# Mutating a minibinder against antibiotic biosynthesis monooxygenase

A phenylalanine on a surface loop is the most distinctive residue of this site on antibiotic biosynthesis monooxygenase from an Actinomycetes bacterium. The starting design, a helical minibinder of 77 residues, surrounded it with side chains from three helices.

Target sequence: MRPDDSVVLIAWHANPFRGDKFEDAWRPAAAAAIDYGATYWALLRSKDDPLDFIQVAAFREKVDFERYWYSEEISEARAEAMGLFQVPVLPIWLRAVDAGELTPDVSEAAAE

Starting binder: PSEEEEEEERKRELFAVKTRSYPLMKRTLKEHGLTSEDLYEANRIINKETDEIEYAEEFAKVFDRLLGEFLKEKLSQ

This is the structural model for those sequences.
């Protein structure tokens, strides 16, 4: 995630007792954002309620998220996960003002 | 009623029981002073034992028993 990325937050609410099933079903779909140009992705689960999730994805532009979200792959993933989560699902759009992370040893980068 | 209508009613009744049961579980655990970690554990145990249940009446019976057993175990610690 870099400054000025278009960042989406999606609050997911699993249906009663379906938190573990939602996590398993949606984890691959959340990860797939990388294939549509996401520079960062995360799927987060609330420590306070096992039904509540936050999906984070950072894209260079909002149109990249739209390609991801409305792709055949992700549309099918939502259809397959139907019954596991509550609707409507409403993205919140953000501009990355700044971001940081602890970078692991960069010996891999030297190898190319 | 058709087989399709009976199946839809069955699914609707099962969903309705689950929708009432989950908040009841949360409230019950909170009223007994249990934590969010206990909620996670109860949710996992109950889901594991009820995942294959297809009928609302059976779900309700199993849910009531499991929640009662969970409380008994936690409050005896």
């Amino acid at each position: 995630m870099r400054p000025d990325d278009s960042v989406v937050l999606i609050a997911w609410h699993a249906n009663p007792f379906r938190g573990d099933k939602f996590e398993d079903a949606w984890r691959p779909a959340a990860a797939a954002a990388i294939d549509y140009g996401a520079t960062y992705w995360a799927l987060l689960r609330s420590k306070d309620d096992p039904l509540d999730f936050i999906q984070v994805a950072a894209f260079r532009e909002k149109v990249d998220f739209e390609r991801y979200w409305y792709s055949e792959e992700i549309s099918e993933a939502r259809a397959e996960a139907m019954g596991l989560f509550q609707v409507p699902v409403l993205p919140i759009w953000l501009r990355a003002v700044d971001a940081g992370e602890l970078t692991p040893d960069v010996s891999e980068a030297a190898a190319e | 009623p058709s087989e399709e209508e009976e199946e839809e009613e069955r699914k609707r009744e099962l969903f309705a029981v689950k929708t009432r049961s989950y908040p009841l579980m949360k409230r019950t655990l909170k009223e007994h002073g249990l934590t969010s970690e206990d909620l996670y554990e109860a949710n996992r145990i109950i889901n594991k034992e009820t995942d294959e249940i297809e009928y609302a009446e059976e779900f309700a019976k199993v849910f009531d028993r499991l929640l009662g057993e969970f409380l008994k175990e936690k409050l005896s610690q």

That phenylalanine, target F17, lay just before a helical stretch formed by G19, D20 and K21. The target's strand residue R45 and a second loop, S46 to L51, made up the other side of the site. All structures here were predicted, and each verdict on binding was calculated from those models, not measured.

Trial 1. Y40H replaced a tyrosine in binder helix 2 that lay against target R45, S46, K47 and P50 and hydrogen-bonded to the S46 backbone. The variant ranked about level with the starting design and was not kept. Histidine contacted K47 and P50 and bonded to the backbones of S46 and K47, perhaps offsetting its smaller surface.

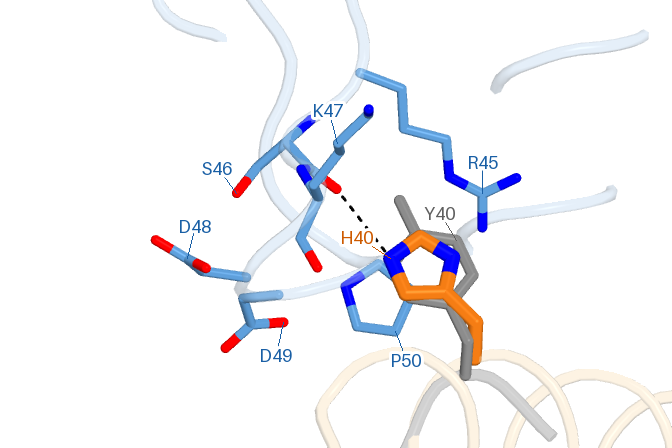
Y40H beside target R45 to P50, with the old side chain in gray, the new one in orange and target residues in blue. Only one of the repeated predictions is pictured each time, with dashes for its possible hydrogen bonds; the text follows the consensus of the predictions, so the two can differ.

Trial 2. R44S shortened a helix 2 arginine that only grazed target D20. The design ranked higher and became the best design so far. Serine hydrogen-bonded to D20, while binder K18, N43 and N47 gained contacts with target P16, F17 and R18, respectively. Removing the long side chain may have let the helix settle more closely.

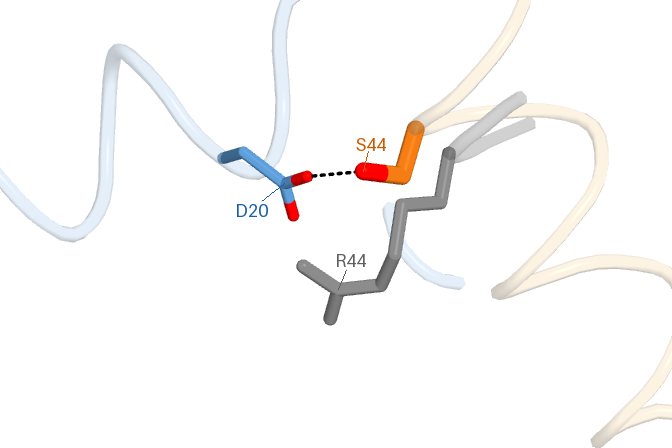
R44S near target D20.

Trial 3. N47E changed a helix 2 asparagine that touched target F17 and hydrogen-bonded to R18. The calculation favored this mutation, and it was carried forward with R44S. Glutamate lay against target F17, R18 and D20 and bonded to the backbone of G19, D20 and K21. Backbone NH groups at the start of a helix suit a carboxylate, which probably outweighed the nearby negative charge of D20. Binder K18 and N43 lost their new contacts, and S36 lost a hydrogen bond to the target K47 backbone.

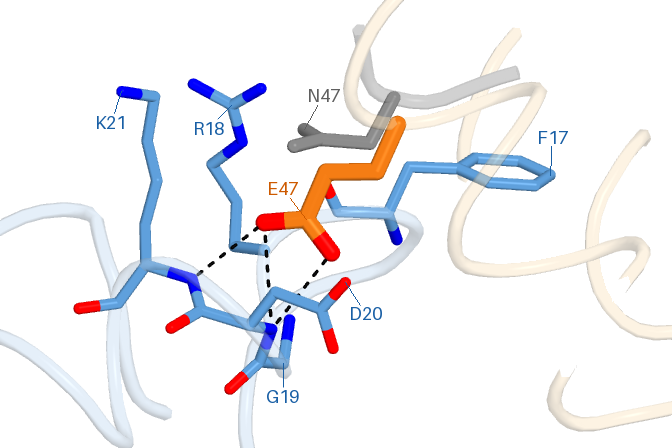
N47E with target F17 to K21.

Trial 4. T19Q lengthened a helix 1 residue that scarcely reached target P16. The ranking hardly moved against the best design so far, and threonine stayed. Glutamine made equally little contact, suggesting a peripheral position.

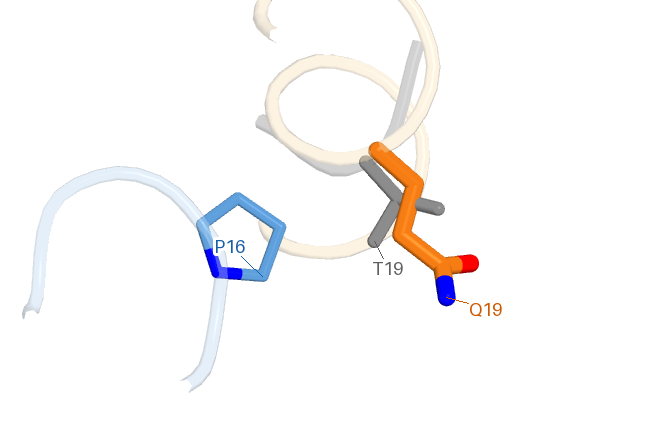
T19Q near target P16.

Trial 5. F59W enlarged a helix 3 ring that rested on target F17. This variant ranked about the same and was set aside. Tryptophan maintained the contact, although binder S21 lost its own with F17. Either aromatic ring seemed adequate.

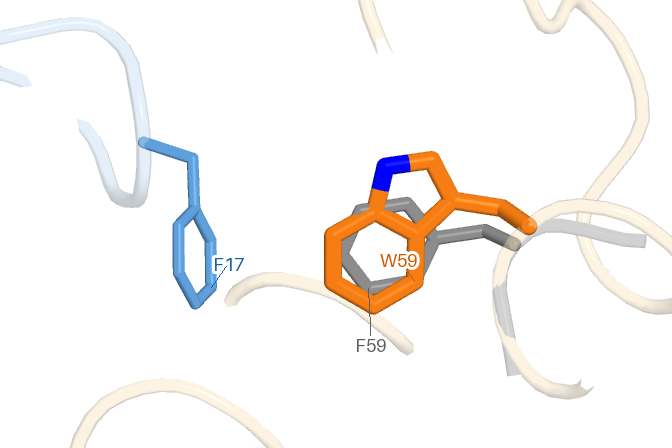
F59W beside target F17.

Trial 6. I46A trimmed a helix 2 isoleucine that also contacted target F17. With the rank essentially unchanged, isoleucine was retained. Alanine still reached F17, so the extra bulk appeared dispensable. Contact with target P16 passed from binder Y22 to F15.

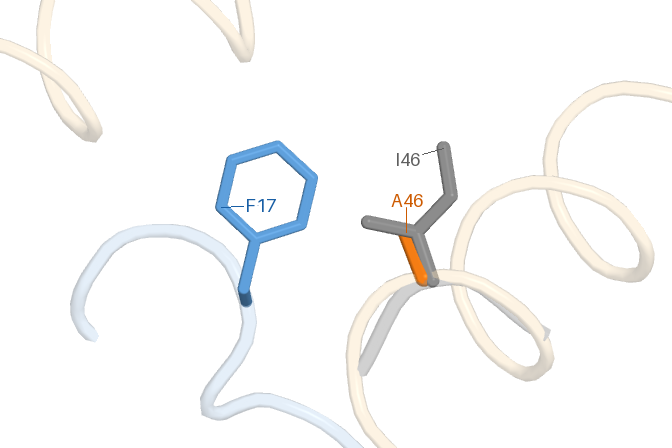
I46A beside target F17.

Trial 7. S21Y put a large ring in place of a helix 1 serine adjoining target F17. It ranked neither better nor worse and was not adopted. Tyrosine only brushed F17, so its size apparently added no useful packing.

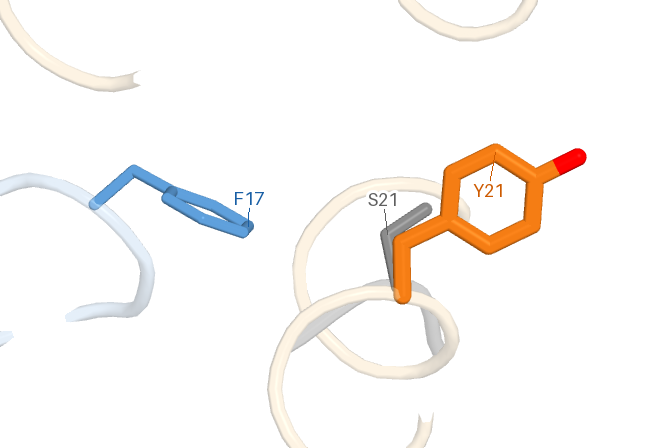
S21Y with target F17.

Trial 8. E47Q neutralized the binder glutamate that bonded to the backbone of target G19, D20 and K21. The variant ranked lower, and glutamate stayed. Glutamine preserved the packing against target F17, R18 and D20 but bonded only to the D20 backbone. Because the two side chains are similar in size, the comparison pointed to the carboxylate and its hydrogen bonds as the valuable feature.

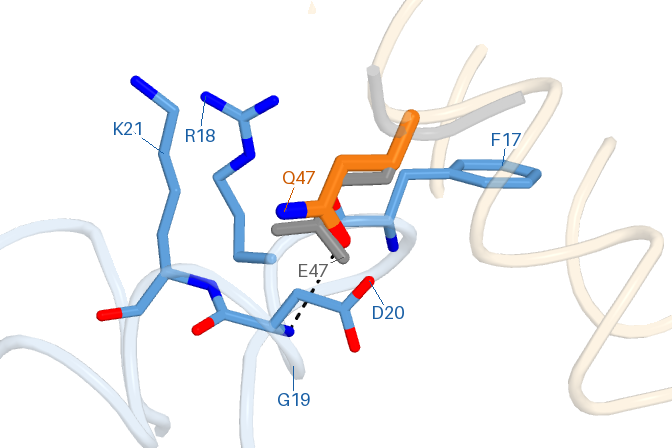
E47Q with target F17 to K21.

Trial 9. S21V made the helix 1 serine next to target F17 hydrophobic. The calculation showed no clear preference, so serine remained. Valine touched F17 as serine had, and greater hydrophobicity seemed to offer little here.

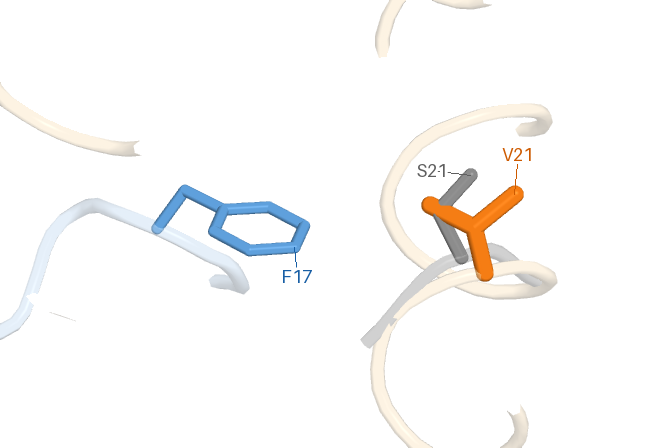
S21V beside target F17.

Trial 10. K18A removed a helix 1 lysine that lay along target F17, close to the like charge of target R18. The result ranked about equally and was not kept. Alanine barely met target P16 and F17, and binder D51 lost its salt bridge to R18. Relief of repulsion may have balanced the lost contacts.

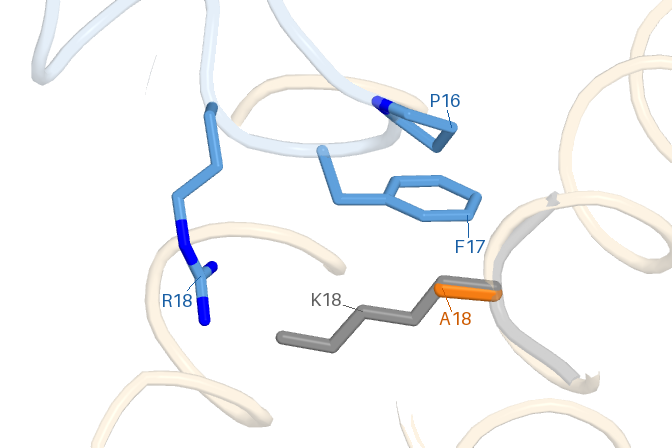
K18A near target P16, F17 and R18.

Trial 11. N43A shortened a helix 2 asparagine resting against target P50. The rank held steady, and asparagine was retained. Alanine made only glancing contact with target F17 and P50, implying that the original packing contributed little.

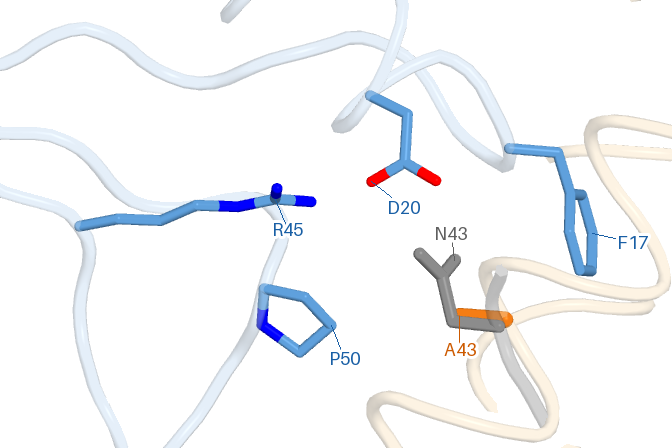
N43A among target F17, D20, R45 and P50.

Trial 12. F59K exchanged the helix 3 phenylalanine on target F17 for a flexible, charged residue. It was disfavored by the calculation and discarded. Lysine found no stable contact with the target. Since tryptophan had been tolerated, the likely cause was the loss of a large nonpolar surface beside F17.

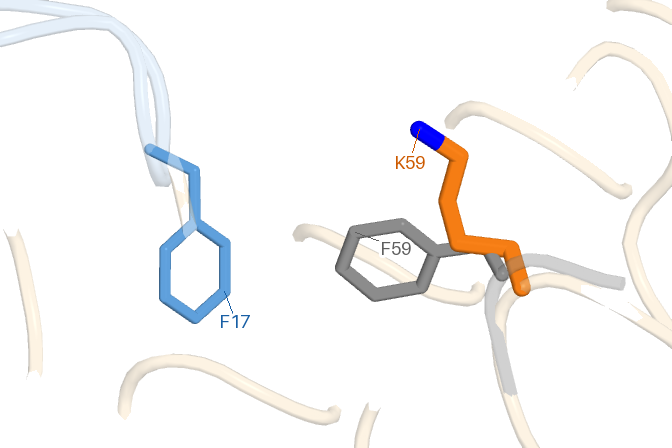
F59K with target F17.

Trial 13. Y40F removed the hydroxyl from the binder tyrosine that contacted target R45, S46, K47 and P50. The variant ranked alongside the best design so far without replacing it. Phenylalanine lay against R45, K47, D49 and P50 but lacked the bond to the S46 backbone, which therefore seemed optional.

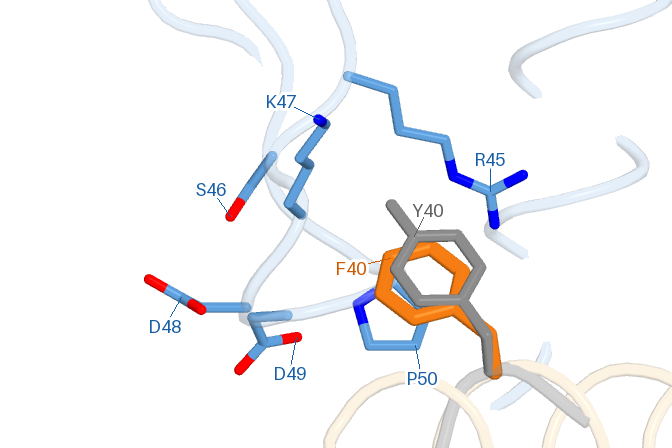
Y40F beside target R45 to P50.

Trial 14. S36T added a methyl group to a helix 2 serine that now only skirted target K47 and D48. No appreciable change in rank followed, and serine stayed. Threonine remained just as marginal to the interface, which may explain the indifference.

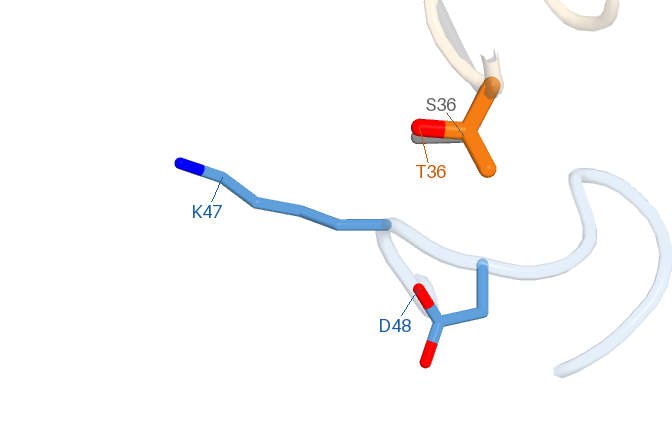
S36T near target K47 and D48.

Trial 15. K26T replaced the helix 1 lysine that formed a salt bridge with target D49. The design ranked much as before, and the mutation was dropped. Threonine had no lasting target contact, but binder S36 gained a hydrogen bond to target D48, possibly in compensation.

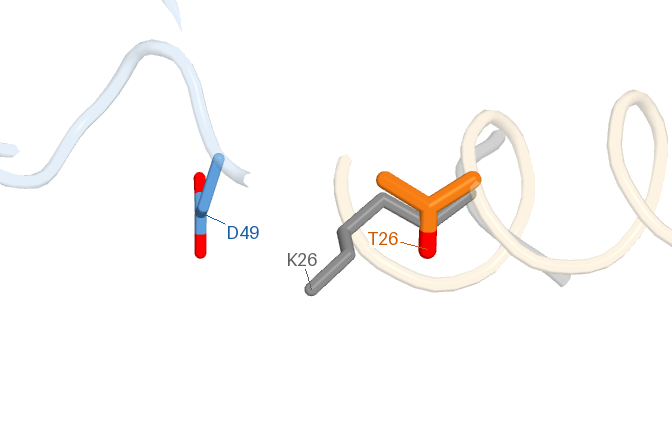
K26T near target D49.

Trial 16. E47P substituted proline for the helix 2 glutamate that engaged target F17 through K21. The variant ranked far worse and was rejected. Its placement on the target could not be predicted reliably, so no new contacts could be assigned. Proline cannot reproduce the carboxylate's hydrogen bonds and may also have distorted the binder helix.

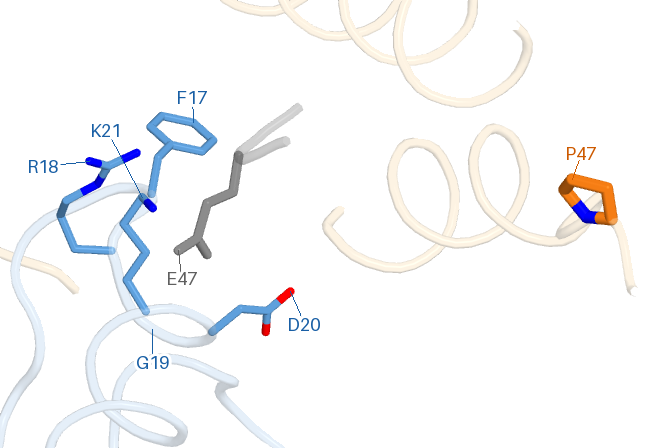
E47P laid onto the earlier design's pose, with target F17 to K21.

Trial 17. K26R offered another positive side chain in place of the binder lysine paired with target D49. The two ranked about alike, and lysine was kept. Arginine preserved the salt bridge, packed against D49 and bonded to the target D48 backbone. The contacts did not explain why these additions brought no gain.

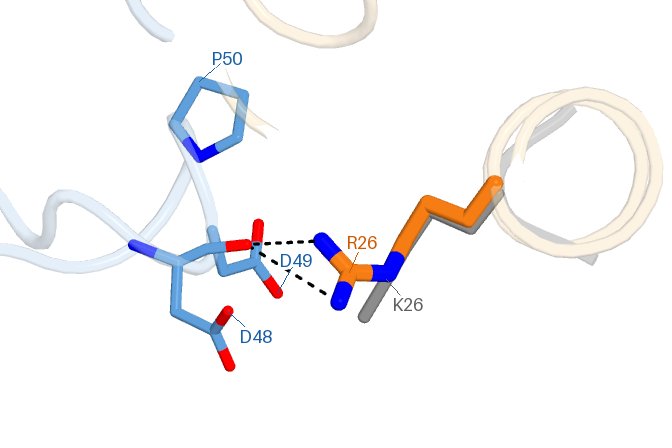
K26R with target D48, D49 and P50.

The best design overall was R44S/N47E, which ranked far higher than the start and had a confidently predicted interface.

Final binder: PSEEEEEEERKRELFAVKTRSYPLMKRTLKEHGLTSEDLYEANSIIEKETDEIEYAEEFAKVFDRLLGEFLKEKLSQ

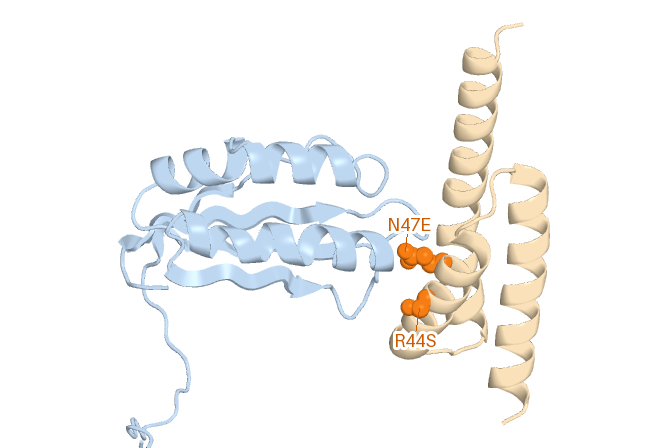
The whole final complex, with the target in pale blue, the binder in pale orange and the R44S/N47E side chains as orange spheres.

Against this target, the predictions favored a binder that enclosed F17 and engaged the start of the neighboring helix. The preferred binder residues were glutamate at 47, accepting hydrogen bonds from the target G19 to K21 backbone, a small serine at 44, bonding to target D20, and an aromatic ring at 59, against target F17. Binder Y22, M25 and F63 also lined F17, L39 met target P50, and D51 paired with target R18 and K21, although none of these was varied.

Elsewhere the calculation was more permissive. Binder position 40 accepted tyrosine, histidine or phenylalanine, and the mutations tried at 18, 19, 21, 26, 36, 43 and 46 made little difference. For predicted binding, the choices to avoid were lysine at 59, glutamine at 47 and, above all, proline at 47.